# Nanobody substitutions against a Planctomycetota four helix bundle

Target, a four helix bundle protein from Planctomycetota bacterium: MASDGFRGLMVWQRSMDAAELVHSLSRSFPKDELYGMVSQLRRASTSVPMNIAEGYKRRRYKKDYVKFLIMAHGSEAEMETALELCVRFKYVDAERGSKLIAEYDEIGRMLSSLIDKIDGA

Starting nanobody, numbered sequentially along the chain: QVQLQESGGGLVQAGGSLRLSCAASGYTSGITYMGWYRQAPGKEREFVAAIIRSGIISYADSVKGRFTISRDNAKNTVYLQMNSLKPEDTAVYYCAAFLPGRLDEDYWGQGTQVTVSS

The predicted pose of the binder on its target:
Amino acid sequence: MASDGFRGLMVWQRSMDAAELVHSLSRSFPKDELYGMVSQLRRASTSVPMNIAEGYKRRRYKKDYVKFLIMAHGSEAEMETALELCVRFKYVDAERGSKLIAEYDEIGRMLSSLIDKIDGA
Amino acid sequence: QVQLQESGGGLVQAGGSLRLSCAASGYTSGITYMGWYRQAPGKEREFVAAIIRSGIISYADSVKGRFTISRDNAKNTVYLQMNSLKPEDTAVYYCAAFLPGRLDEDYWGQGTQVTVSS
């Protein structure tokens, strides 16, 4: 229990929920995207919470924590771009796409704030 | 709590224009998405346009090229400029705001009537 405190981080919880939505959403994508867009979305979306968790477990070393949070932030940005493409390709309707992009934008803001807090301390 | 107030609706002749406003008050710093929806008599509510915090804009296909969503950050207000209006645009227009999270926590205005006469 004490060693798994990253589950208490709101940014981790939200990124886990967002990854679940991405997985569900991508089930309806064209079959020829299985090893293209579907694969990329699922990899990037799962990378966000995984990097948060790994950074947290290494947080004794501030540089390690920040390093993994920056990697999570990079994957979050990849998700925003990929979702915009999915809307343009008509794999996702404009409403659902914009709400999910807004969620990833907020996750990115939370990551940036957390990084700043660690670096600025 | 977020409170949303629409204004700018009314009667306009086909081909005309209207500008809707939606002013947000209360806990506005958490809003990541503001959007316009509409509901015609006997139909389900449908998405019209949205703008997210980063500035990305989305439109329904039925209004693309005719409607423009914009934002005034200083006033926490979102606008919908509606040009080349058609009778099928007749509906109650609702403003909505989304706070991020696992659950949909949408806030809605009371609606403003737009009527387009031929």

All structures and outcomes here were computed, and no affinity was measured.

## Design 1. S54A+G101A+R102I

Making S54A+G101A+R102I in the starting nanobody left it far less likely to bind, by the model. In CDR3, the G101 backbone had hydrogen-bonded to target E103, while R102 had no stable contact; S54 in CDR2 only grazed target D105. The variant could not be placed reliably. Alanine may have restricted a backbone shape that glycine allowed, but no substitution was tested alone.

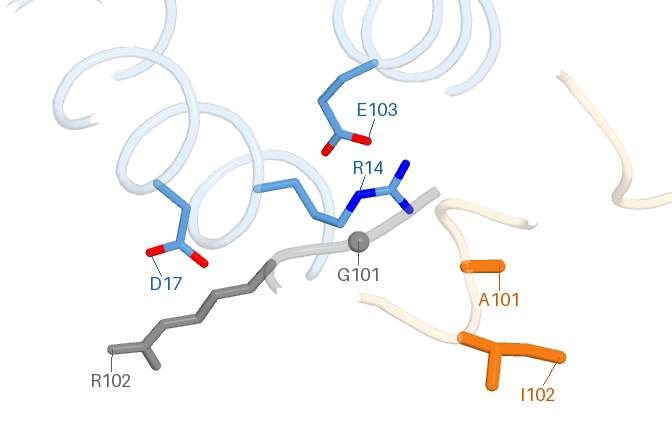
G101A and R102I are overlaid on the earlier pose near target R14, D17 and E103, with old side chains gray, new ones orange and target residues blue. Each close-up shows one of several predicted models, with close polar atoms joined by dashes; the discussion ignores those that don't recur across predictions.

## Design 2. F98M+P100S

With F98M+P100S in CDR3, predicted affinity increased greatly. M98 lay against target K99, which phenylalanine had scarcely reached, and S100 exchanged proline's contact with target E106 for a hydrogen bond to target R14. Binder L103 and R53 also gained packing, on target K99 and E106 respectively. Flexible methionine and small, polar serine may have let the loop settle more closely, although their contributions could not be separated. This became the current lead.

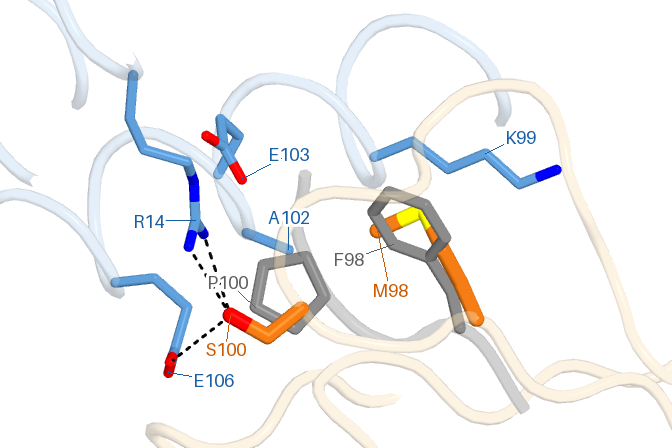
F98M and P100S are shown with target R14, K99, A102, E103 and E106.

## Design 3. Y33F+S100A

Y33F+S100A ranked about level with the current lead and was not kept. In CDR1, F33 rested on target S98 and K99 as tyrosine had. A100 lost the hydrogen bond to target R14, while framework Y37 gained one to target K99. Neither removed hydroxyl seemed essential, unless the changes offset each other.

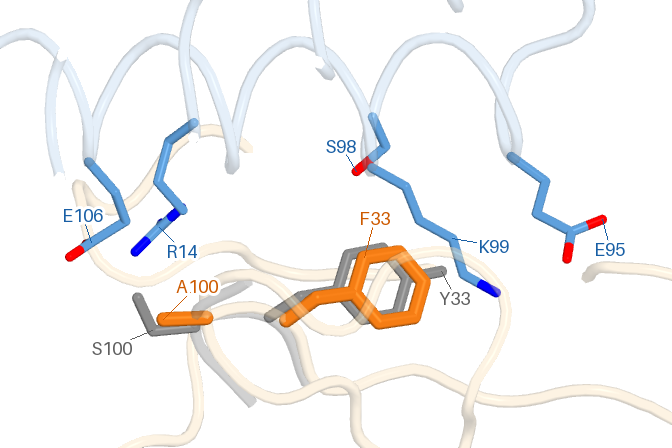
Y33F and S100A appear beside target R14, E95, S98, K99 and E106.

## Design 4. S100V

S100V lowered predicted affinity and was dropped. Valine pressed against target R14 where serine had formed a hydrogen bond. Since alanine had been tolerated in design 3, the lost bond was probably not the whole explanation: a branched, nonpolar group may have fitted poorly beside the charged arginine.

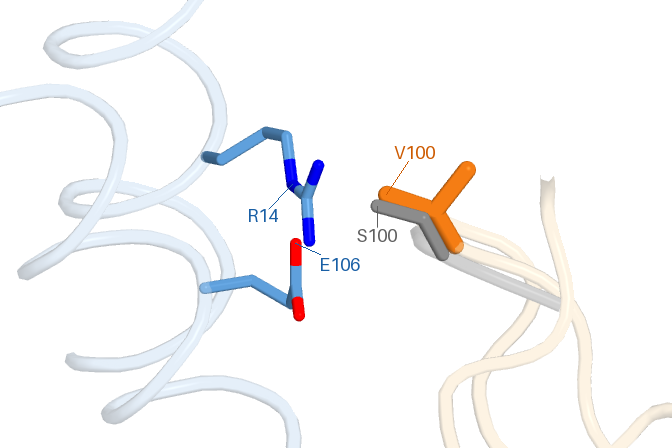
S100V is shown with target R14 and E106.

## Design 5. I56L

The CDR2 substitution I56L ranked higher than the current lead. Isoleucine had only brushed target E80 and I101, whereas leucine packed against target E84 and I101. Binder I52 also regained a contact with target S98 that had been lost in design 2. Moving the branch farther from the backbone apparently gave the same hydrophobic bulk a better fit. L56 joined the current lead.

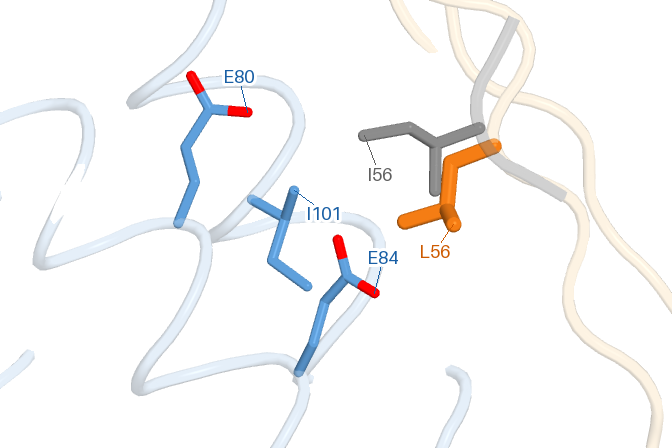
I56L is seen against target E80, E84 and I101.

## Design 6. S54N

Predicted affinity was essentially unchanged by S54N. Serine had been at the fringe of target D105 and R109; asparagine lay against D105 and hydrogen-bonded to target E80. Binder S58 also gained a hydrogen bond, to target S98. Such polar bonds may merely replace bonds to water, which could explain the lack of benefit. S54 was retained.

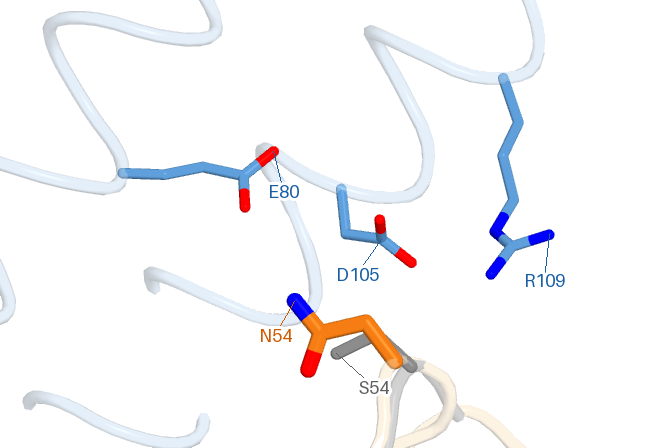
S54N is shown among target E80, D105 and R109.

## Design 7. D106R

D106R, a charge reversal in CDR3, was expected to hurt badly and was rejected. Aspartate had formed a salt bridge with target K99 while lying near the negative target E95. Arginine bridged to E95 instead and brought its positive charge close to K99. Binder L103 lost its packing on K99, and binder R53 its packing on target E106. The salt bridges were thus probably not interchangeable, with the longer side chain unsettling the contacts around K99.

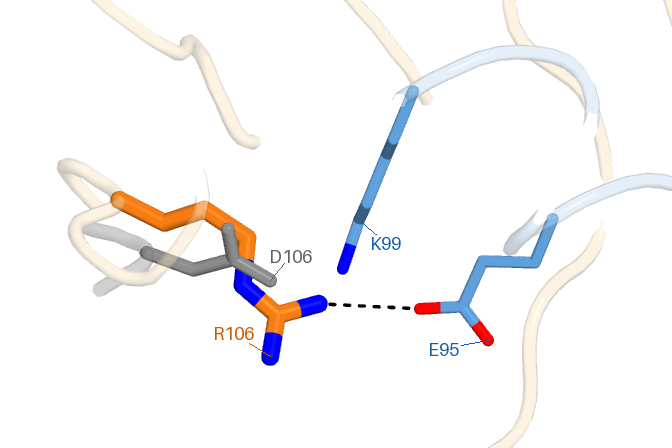
D106R appears with target E95 and K99.

## Design 8. Y33I

Y33I ranked far below the current lead. Tyrosine had covered target S98 and K99, but isoleucine reached only S98. Binder I52, R53 and L103 also lost packing, on target I101, E106 and K99 respectively. Together with the tolerance of phenylalanine, this suggested that a broad aromatic ring supported the surrounding interface in a way that hydrophobicity alone could not.

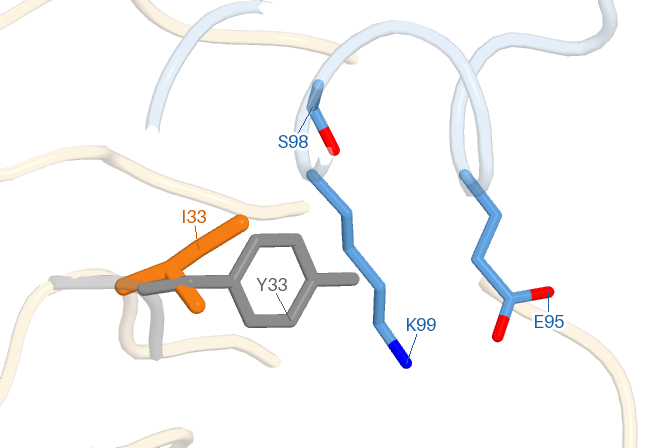
Y33I is shown next to target E95, S98 and K99.

## Design 9. Y33Q+L56I+D106P

By the model, Y33Q+L56I+D106P was much less likely to bind. It removed the ring over target S98 and K99, reversed the favorable leucine substitution beside target I101, and gave up the salt bridge to K99. No dependable pose emerged. Each loss plausibly contributed, but their shares were unknown.

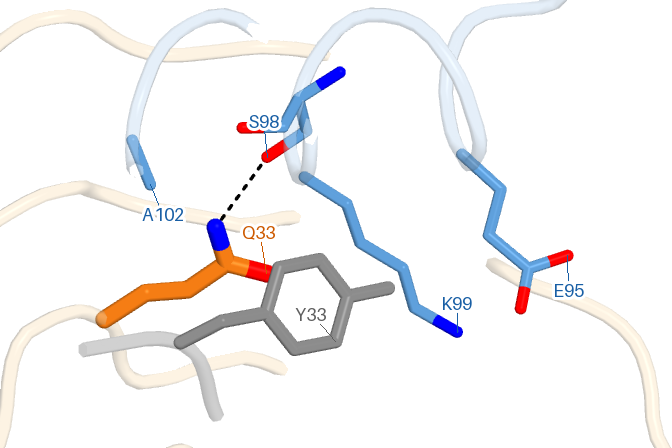
Y33Q is drawn with target E95, S98, K99 and A102.

## Design 10. T32D

Predicted affinity fell sharply with T32D in CDR1. Threonine had rested against target E106. Aspartate formed a salt bridge with target R109 but placed a negative charge next to E106, and binder R53 lost both its packing and its salt bridge with that glutamate. Repulsion and the disruption of an existing ion pair apparently outweighed the new attraction, so T32 stayed.

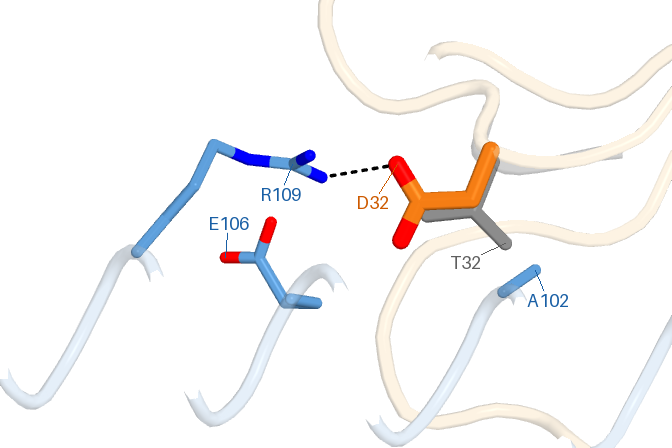
T32D is shown beside target A102, E106 and R109.

## Design 11. Y33R+I52L+G101V

The combination Y33R+I52L+G101V ranked much lower than the current lead. R33 hydrogen-bonded to target S98 but put a positive charge beside target K99. In CDR2, L52 kept isoleucine's contacts with target I101 and A102 and lost that with S98. V101 gained packing on target L21 and E103 and a backbone hydrogen bond to E103, yet neighboring binder S100 lost the hydrogen bonds it made to target R14 and E106 in the lead. Losing the ring and adding repulsion at position 33 offered one plausible, though unisolated, cause.

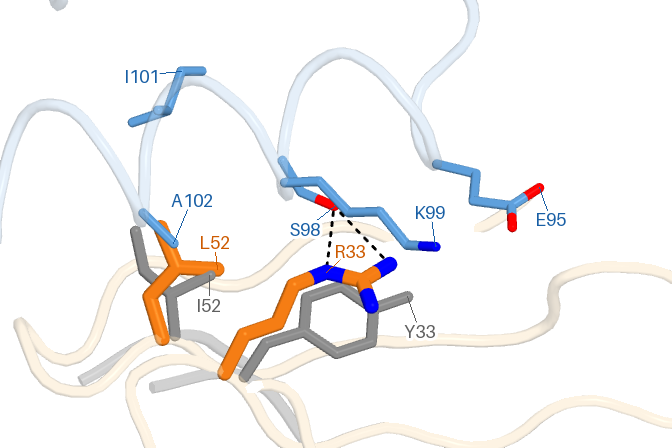
Y33R and I52L appear with target E95, S98, K99, I101 and A102.

## Design 12. M34V+I57P+L103I

M34V+I57P+L103I made binding more likely, according to the model. Binder positions 34 and 57 had no persistent target contact before or after. L103 had packed against target L21, K99 and E103, whereas I103 kept only E103, and binder I52 lost its packing on target S98. These contacts did not explain the gain, which may have arisen from changes in loop shape or rigidity. All three substitutions entered the current lead.

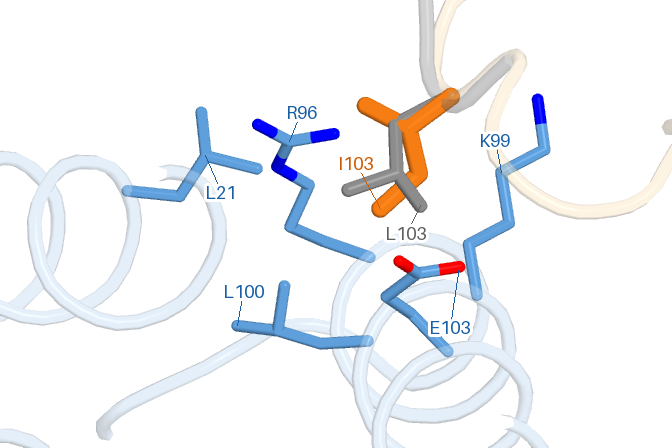
L103I is shown with target L21, R96, K99, L100 and E103.

## Design 13. S58A+S100L+E105Y

S58A+S100L+E105Y was expected to hurt and was not adopted. Binder position 58 remained in marginal contact with target A94 and S98, and position 105 still had no regular partner. The clearest change was at L100, which lay against target E106 but could not make serine's hydrogen bonds to target R14 and E106. Binder G101 also lost its backbone bond to target E103, suggesting that leucine had shifted the loop.

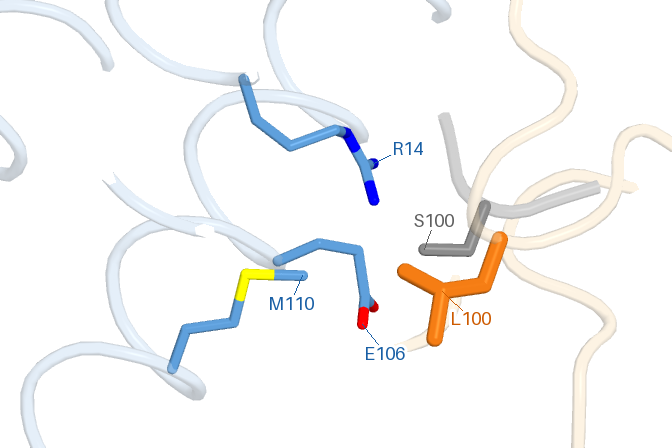
S100L is seen near target R14, E106 and M110.

## Design 14. I52D+S54T

With I52D+S54T, the model judged binding far less likely. I52 had covered the nonpolar target residues I101 and A102, while S54 lay at the edge of target D105. The variant had no reliable placement on the target. Burying a carboxylate against a hydrophobic patch is costly, making I52D the likelier cause, although S54T could not be excluded.

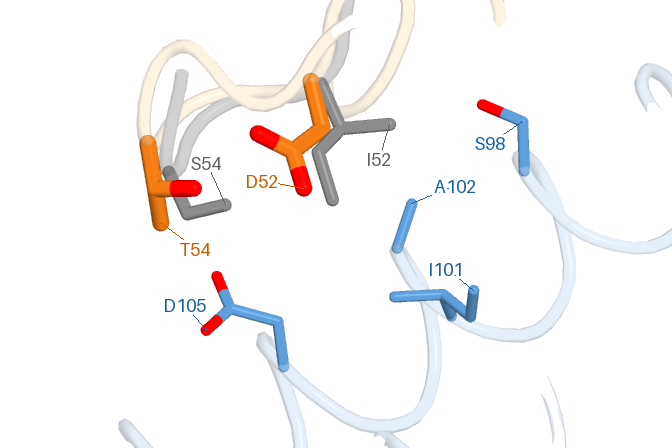
I52D and S54T are overlaid on the earlier pose beside target S98, I101, A102 and D105.

## Design 15. I52L+S100L

I52L+S100L produced a large decrease in predicted affinity. L52 kept the contacts with target I101 and A102 and added target S98. L100 packed against target R14 and E106 in place of serine's hydrogen bonds, and the bond from the binder G101 backbone to target E103 again disappeared. Added packing apparently could not replace these polar interactions, though leucine may also have fitted less well at position 52.

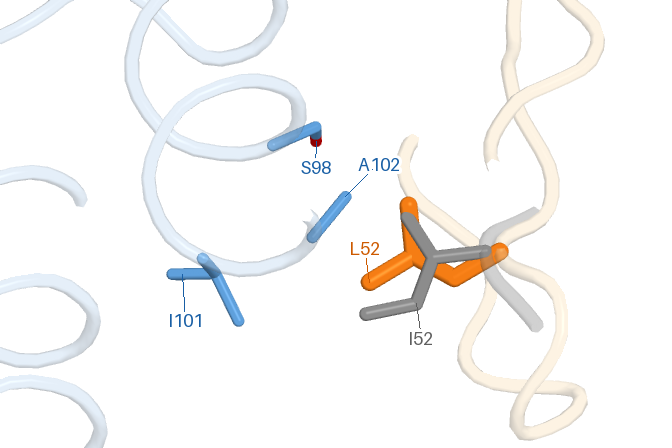
I52L is shown against target S98, I101 and A102.

## Design 16. R53I+S100L

R53I+S100L ranked far beneath the current lead. In CDR2, R53 had packed against target E106 and R109, forming a salt bridge with E106 despite the nearby positive charge of R109. Isoleucine gave up that bridge and only skimmed target D105 and R109. L100 touched E106, but serine's hydrogen bonds and the binder G101 backbone bond to target E103 were lost. Removing polar partners of E106 from both loops probably compounded the damage.

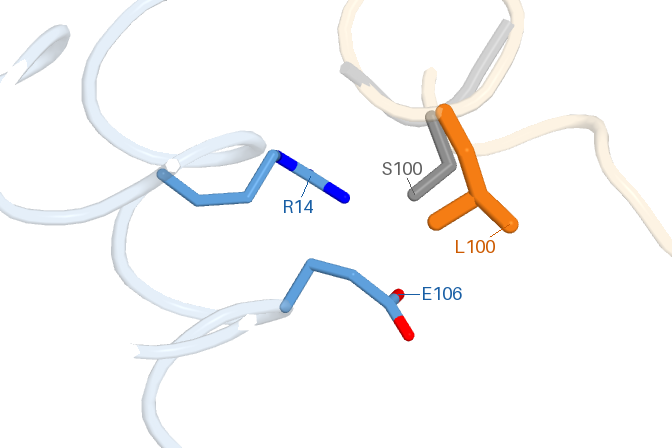
S100L appears with target R14 and E106.

## The final lead

Design 12 was the best overall, carrying M34V+I56L+I57P+F98M+P100S+L103I. It ranked far higher than the starting nanobody, and its interface was predicted with confidence.

Final sequence: QVQLQESGGGLVQAGGSLRLSCAASGYTSGITYVGWYRQAPGKEREFVAAIIRSGLPSYADSVKGRFTISRDNAKNTVYLQMNSLKPEDTAVYYCAAMLSGRIDEDYWGQGTQVTVSS

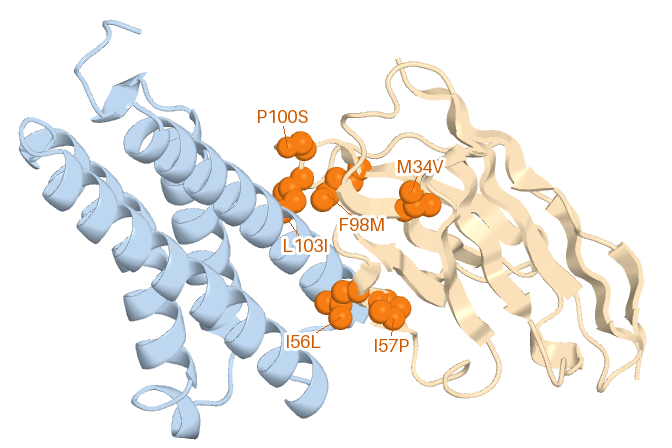
The final complex shows the target in pale blue and the binder in pale orange, with side chains that differ from the start as orange spheres.

## What the predictions favor

The interface centered on the helical target surface from A94 to R109. Around target S98 and K99, the predictions favored an aromatic ring at binder position 33 and a negative D106, with M98 alongside in the best designs. Target I101 and A102 were best matched by hydrophobic I52 and L56.

At the charged patch of target R14, E103 and E106, the favored arrangement was neutral T32, positive R53 and a small residue at binder position 100, either serine or, in one combination, alanine. Binder G101 and I103 met target E103. In the framework, Y37 and F47 lay against target A94 and E95, and D61 paired with target K90, although these binder positions were never varied.

The predictions argued against removing the ring at binder position 33, placing a negative charge at 32 or a positive one at 106, and using valine or leucine at 100. They probably also disfavored a charge at 52. A new salt bridge or extra packing did not pay when it came at the expense of established neighboring contacts.